The target is a bacterial sulfur relay protein of the TusE/DsrC/DsvC family, with this sequence: MSEARATADTLLIEGTEYRLDQGGYLLDSSCWTKGFAEAMAVKESLQLNPEHWQLIEFARNHYFRYDDTPAMRVLVKWTRKQFGNENGNSRYLYRLFPEGPGKQLSLLAGLPKPVSCI

The starting design is a 74-residue helical minibinder: SRSRYLRFVDQMIPLLRAVGFTPRSTASIRRMLEEMGDPEQAARFVEEFFDDPEEQKFVRQLEQLLREFLRENQ

The site centers on a target helix carrying S90, R91 and Y94, and the following loop with P98 and E99. The binder's F21, S25, I29 and F49 gather around target Y94, while its R24 and R31 form salt bridges with target E99. Its D51 hydrogen-bonds to target S90, and its E55 pairs with target R91.

All structures and outcomes here are computed predictions, untested by experiment. Each trial mutates the working design, the best binder so far, and is compared with it.

## Trial 1: R4A

What happens when R4A removes a long, charged side chain from the binder's first helix?

Prediction: The variant ranks about the same, and the starting design stays. Neither residue has a steady contact with the target. Elsewhere, binder F49 gains contact with target M72 and binder D51 loses some of its hold on target N89 and S90, with no evident net effect.

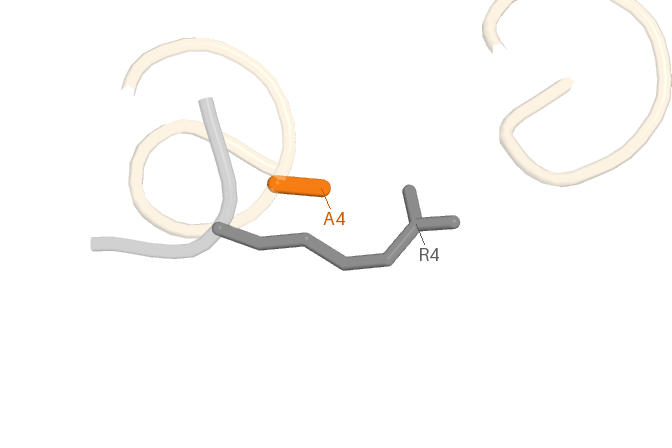
R4A, with no target residue near enough to draw; close-ups show the old side chain in gray, the new one in orange and target residues in blue. The close-ups each come from a single predicted structure, whose polar contacts are dashed; only those that persist from model to model count as bonds in the text.

## Trial 2: F49W/E55Y

How does the binder fare with F49W/E55Y, which puts large aromatics in the third helix and a nearby loop?

Prediction: Predicted binding is weaker, and the pair is dropped. Binder F49 lay against target S90 and Y94, and binder E55 paired with target R91, but the variant cannot be placed reliably. Tryptophan may crowd the site and tyrosine cannot form a salt bridge, so either could be responsible.

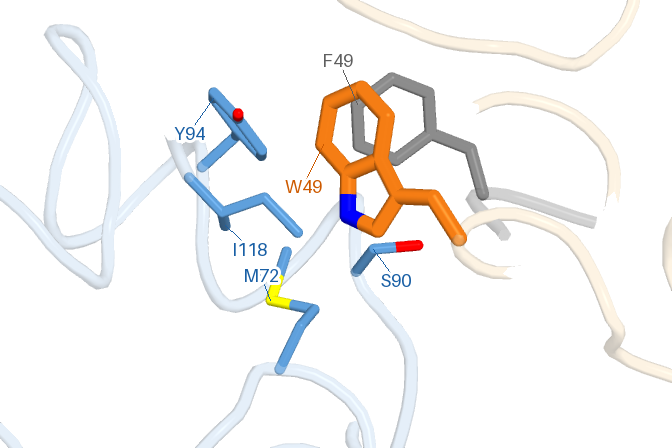
F49W, laid onto the earlier design's pose, with target M72, S90, Y94 and I118.

## Trial 3: S25H/E48I

What comes of S25H/E48I, in the second and third helices?

Prediction: The ranking is essentially unchanged, so neither mutation is kept. Binder H25 retains serine's hydrogen bond to the backbone of target Y94 and also reaches target R95 and P98. Binder I48 meets target M72 and R73, where glutamate only grazed target S90. Lost contacts at binder V19 and D51 may offset these gains.

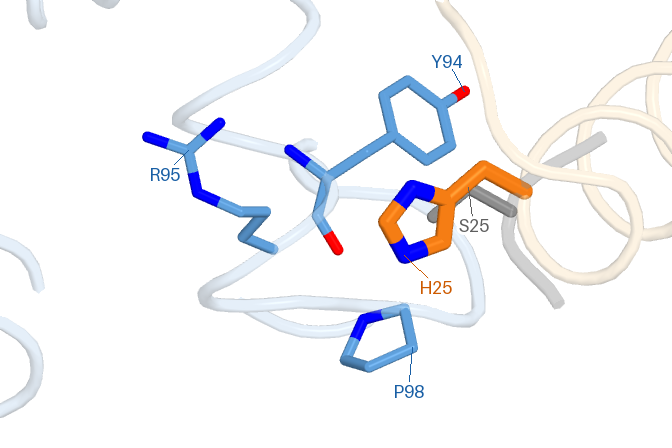
S25H with target Y94, R95 and P98.

## Trial 4: P14A

Does it matter if P14A replaces a proline within the first helix?

Prediction: The variant is a better predicted binder and becomes the working design. Neither residue makes steady target contact. Binder G20 gains a backbone hydrogen bond to target R95, while binder V19, S28 and F49 each give up an interaction. Proline interrupts a helix's hydrogen bonding and alanine favors it, so the benefit may come from a better-formed helix.

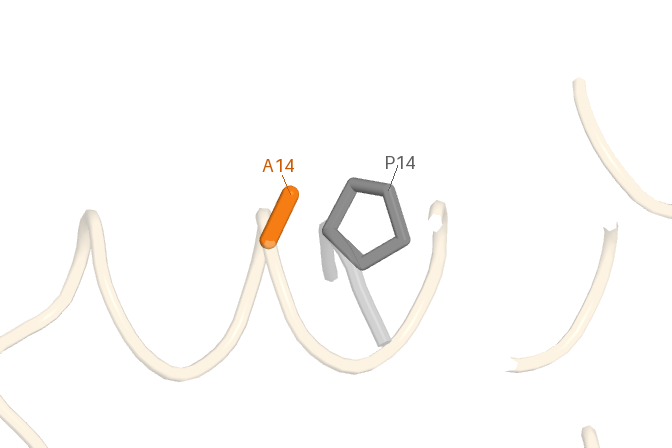
P14A, with no target residue near enough to draw.

## Trial 5: R24E

What does reversing a charge in the second helix with R24E do?

Prediction: It ranks worse, and arginine stays. In the working design, binder R24 hydrogen-bonds to the backbone of target E44 and S45, lies against target P98 and forms a salt bridge with target E99. Glutamate merely brushes that proline, and binder G20, S25 and S28 lose hydrogen bonds too. This acidic corner probably needs a long, positive hydrogen-bond donor.

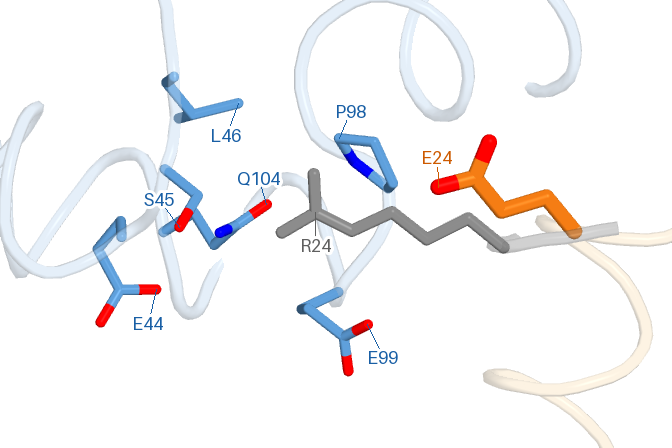
R24E with target E44, S45, P98 and E99 among the residues drawn.

## Trial 6: F21W/F49L

What if F21W/F49L enlarges a ring in the loop after the first helix and removes one from the third helix?

Prediction: Predicted binding is far stronger, and both mutations join the working design. The partners are unchanged: binder W21 covers target S90, R91 and Y94, and binder L49 touches target Y94. Binder G20 and S28 even lose hydrogen bonds. A broader ring and a smaller neighbor may fit more closely around the tyrosine, but this trial cannot divide the credit.

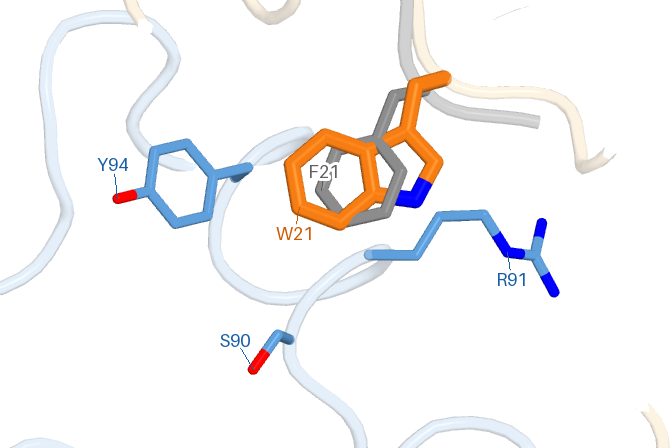
F21W with target S90, R91 and Y94.

## Trial 7: S25I

How does S25I, a branched hydrophobic residue in the second helix, affect the design?

Prediction: The variant ranks far worse and is discarded. Binder S25 hydrogen-bonded to the backbone of target Y94, whereas isoleucine presses against target Y94, R95 and P98. Binder V19 gains a hydrogen bond to target R91, but binder R24 loses its bond to target S45. Isoleucine's particular shape may wedge the surfaces out of alignment.

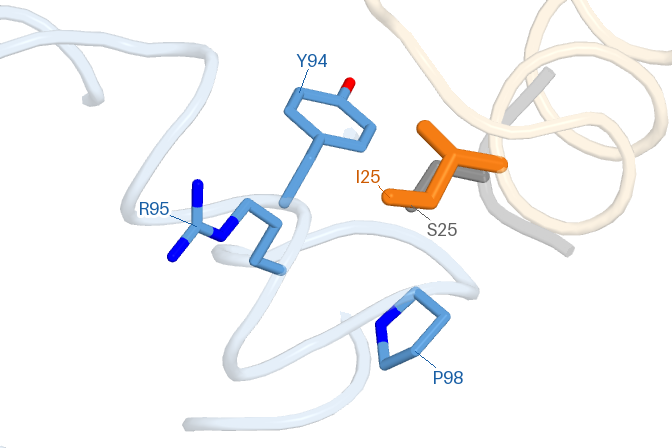
S25I with target Y94, R95 and P98.

## Trial 8: R31K/D51T

What follows from R31K/D51T, in the second helix and the loop after the third?

Prediction: This is a much poorer predicted binder, and both original residues stay. Lysine keeps the charge of binder R31 but loses its salt bridge with target E99. Threonine keeps the hydrogen bond from binder D51 to the backbone of target S90, but loses the bond to that serine's side chain and the contact with target N89. A new backbone bond from binder L49 to target S90 apparently fails to compensate. Either mutation, or both, could account for the drop.

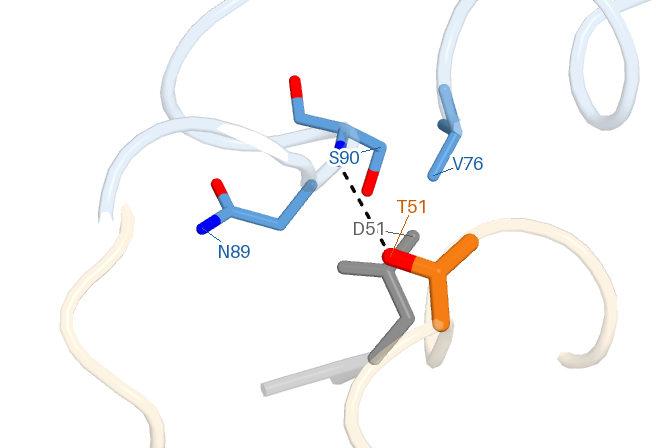
D51T with target V76, N89 and S90.

## Trial 9: R24N

What is the effect of R24N, which offers the target a neutral polar side chain?

Prediction: Predicted binding is weaker, so R24 remains. Asparagine still touches target P98, but the salt bridge to target E99 and the hydrogen bonds to target E44 and S45 disappear. Since a neutral residue also falls short, repulsion alone probably does not explain R24E. Arginine's reach and positive charge seem useful in themselves.

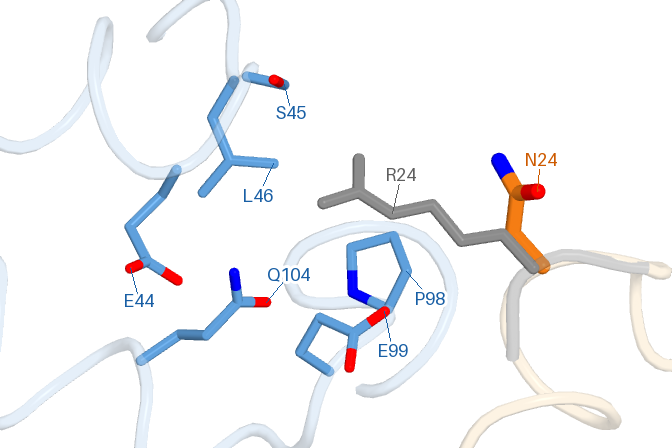
R24N with target E44, S45, P98 and E99 among the residues drawn.

## Trial 10: S25V

Where does S25V, one carbon shorter than isoleucine, leave the design?

Prediction: It ranks about level, and serine stays. Valine trades the hydrogen bond to target Y94 for nonpolar contact with target Y94 and P98, without reaching target R95. Binder V19 also gains a backbone bond to target R91. Serine's hydrogen bond therefore looks replaceable, which points to fit as isoleucine's problem.

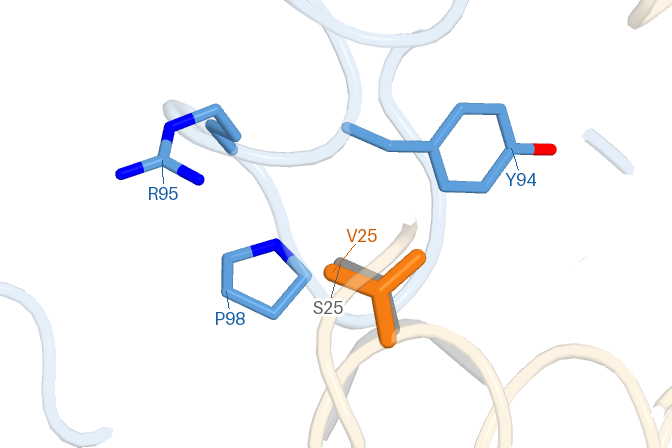
S25V with target Y94, R95 and P98.

## Trial 11: S25R/F45L

How does the binder respond to S25R/F45L, in the second and third helices?

Prediction: It ranks far worse, and neither mutation is carried forward. Binder S25 bonded to the backbone of target Y94 and binder F45 touched target I118, but the variant has no trustworthy bound arrangement. A long, positive side chain may be hard to accommodate near target R95, though the two mutations are not separated here.

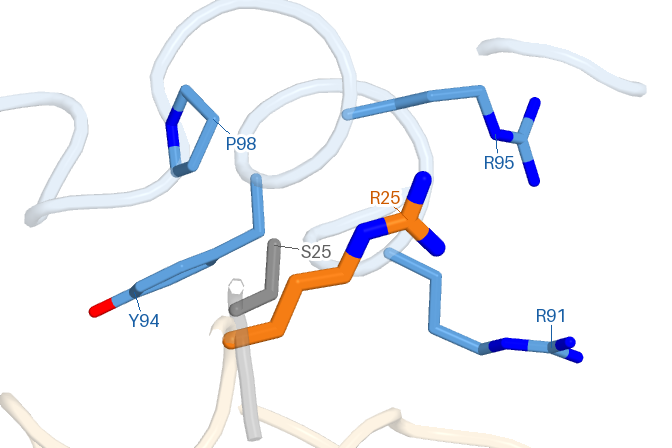
S25R with target R91, Y94, R95 and P98.

## Trial 12: L49F

What happens if L49F restores the original phenylalanine while W21 stays?

Prediction: The variant is a poorer predicted binder, so leucine is kept. Both side chains touch target Y94, and the contacts do not explain the difference. The reversal does isolate position 49: with binder W21 present, leucine is preferred, perhaps because it fits better than a flat ring.

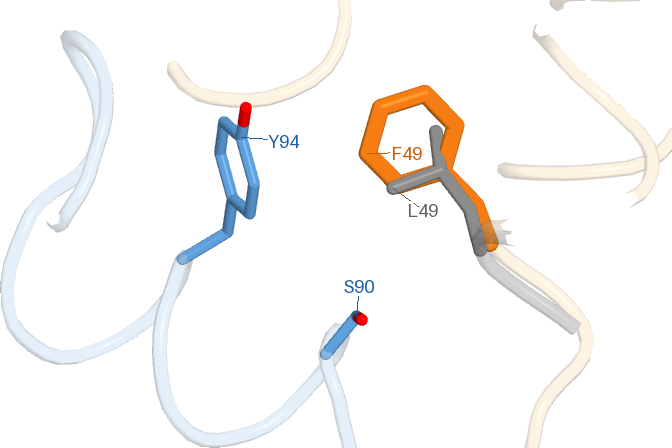
L49F with target S90 and Y94.

## Trial 13: W21K

What does W21K do by swapping the loop's aromatic ring for a flexible, charged chain?

Prediction: Predicted binding is far weaker, and tryptophan stays. Binder W21 spanned target S90, R91 and Y94, while the lysine variant finds no dependable placement. Lysine probably removes a central packing surface, and it would bring positive charge close to target R91 and R95.

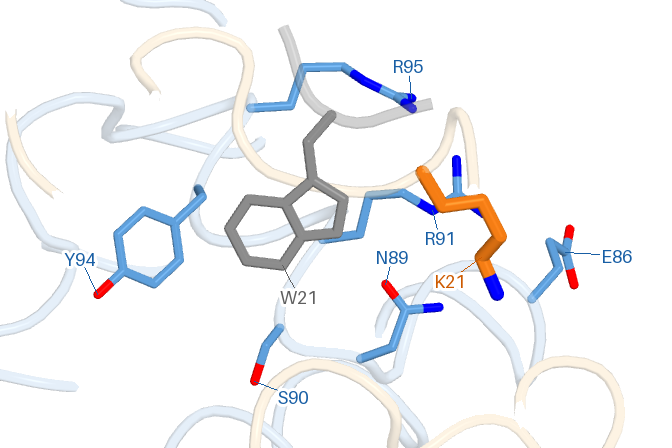
W21K, laid onto the earlier design's pose, with target S90, R91, Y94 and R95 among the residues drawn.

## Trial 14: L49M

How does L49M, an unbranched hydrophobic substitution, compare?

Prediction: It ranks worse, leaving L49 in place. Methionine meets target Y94 just as leucine does, so the contacts again give no reason. Together with L49F, the result suggests that leucine's compact, branched shape matters beyond its hydrophobicity.

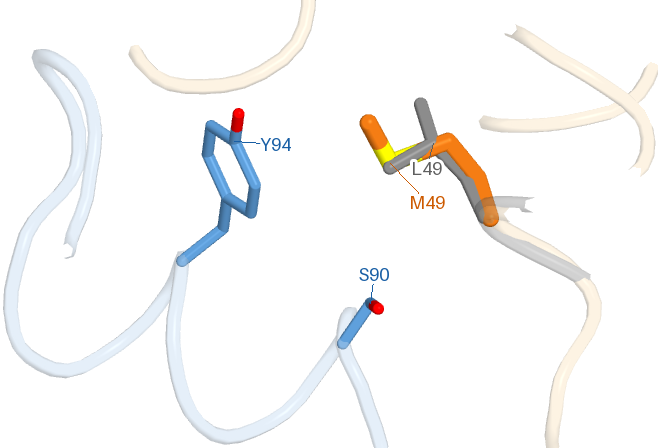
L49M with target S90 and Y94.

## Trial 15: I29F

What results when I29F puts an aromatic ring in the second helix?

Prediction: The variant is a far poorer predicted binder and is set aside. Binder I29 rested against target Y94, but with phenylalanine the complex cannot be modelled with confidence. The ring may be too bulky for the cluster around the tyrosine, or may disturb the binder's own packing.

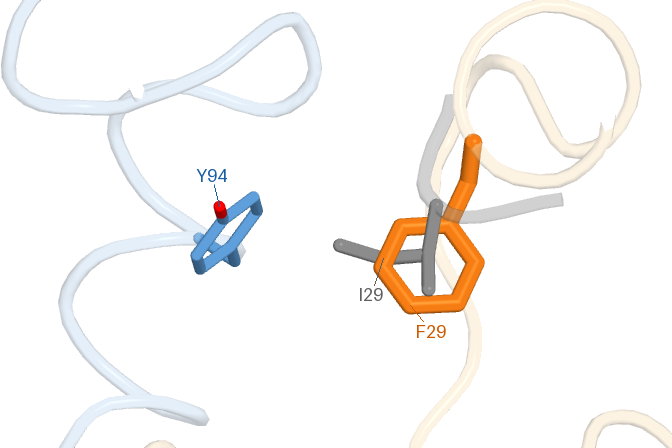
I29F, laid onto the earlier design's pose, with target Y94.

## Trial 16: S25A

What changes when S25A removes just the serine's hydroxyl?

Prediction: Predicted binding is stronger, and A25 enters the working design. The hydrogen bond to the backbone of target Y94 gives way to close contact with target Y94 and P98. Valine touched the same residues without a gain, so alanine's small size and preference for helices may be the advantage.

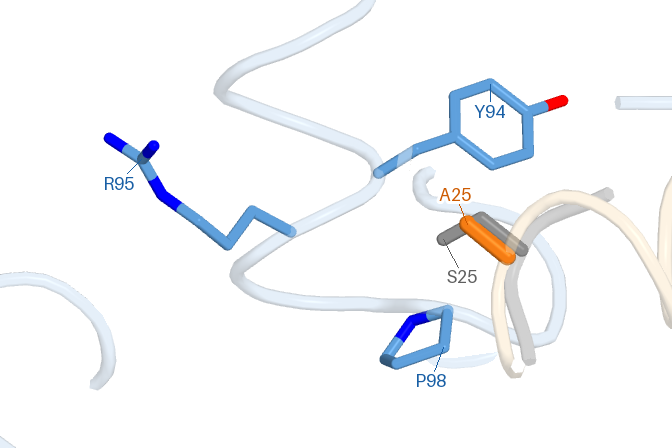
S25A with target Y94, R95 and P98.

## Trial 17: F45L

What does F45L do on its own in the third helix?

Prediction: The ranking holds about steady, and F45 is retained. In the working design, phenylalanine only skims target Y94, while leucine touches target I118. This position appears tolerant, which makes S25R the likelier cause of the drop in trial 11, although that trial preceded S25A.

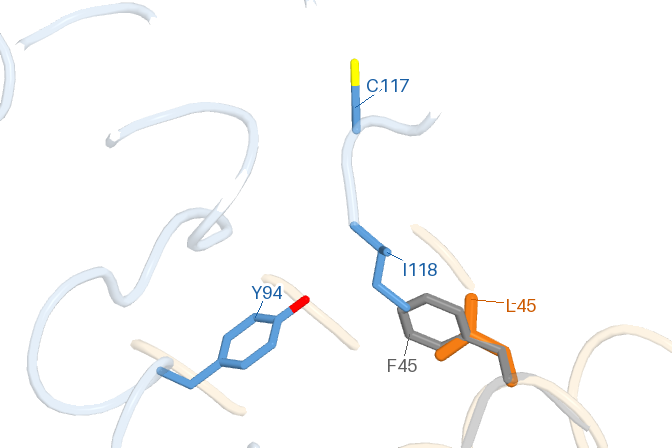
F45L with target Y94, C117 and I118.

## Trial 18: S28G/L49F

How does the design fare when S28G/L49F removes a side chain from the second helix and returns a ring to the third?

Prediction: It ranks far worse, and the working design stands. Binder S28 hydrogen-bonded to the backbone of target P98 and touched target E99, whereas glycine makes no steady contact. Binder F49 still meets target Y94, but binder A25 loses target P98. L49F alone was already unfavorable in an earlier background, and glycine plausibly adds to the cost by removing a bond and loosening the helix.

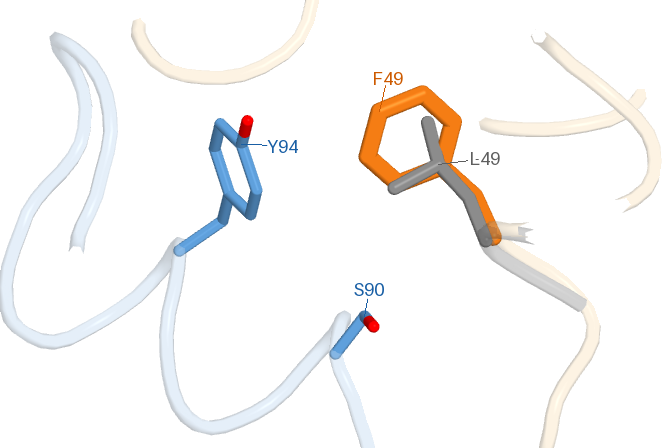
L49F with target S90 and Y94.

## What this target wants

The best design comes from trial 16 and carries P14A/F21W/S25A/F49L. It ranks far better than the start, and its interface is predicted with confidence.

Its sequence is: SRSRYLRFVDQMIALLRAVGWTPRATASIRRMLEEMGDPEQAARFVEELFDDPEEQKFVRQLEQLLREFLRENQ

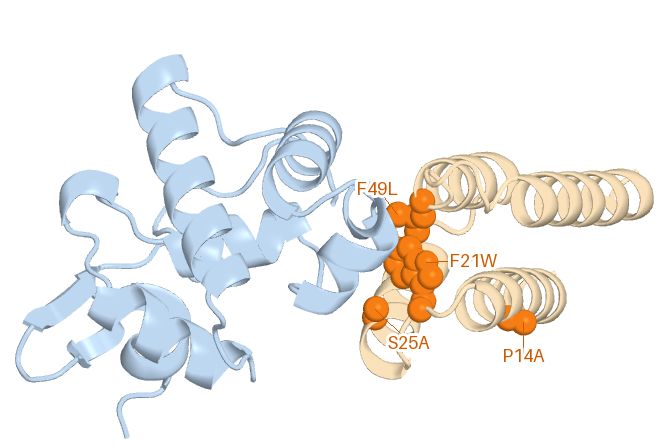
The final complex, with the target in pale blue, the binder in pale orange and side chains that differ from the start as orange spheres.

The predictions favor a closely fitted hydrophobic cluster around target Y94. On the binder, that means a broad aromatic at 21, isoleucine rather than phenylalanine at 29, and leucine rather than phenylalanine or methionine at 49. At 25, alanine does best against target Y94 and P98. Size is not the whole rule there, since valine was tolerated, as was histidine alongside E48I in the starting design.

Around this cluster, the predictions favor keeping the polar contacts. Binder R24 has the clearest support, reaching target E99 and the backbone of target E44 and S45. Binder S28 and R31 engage the target's P98 and E99 loop, while binder D51 and E55 hold target S90 and R91, though these four were changed only in paired mutations. Away from the interface, alanine is favored over proline at binder position 14.

The predictions argue against lysine at binder position 21, glutamate or asparagine at 24, isoleucine and probably arginine at 25, and larger rings crowded in at 29 or 49. Throughout, side-chain fit appears to matter more than simply touching more of the target.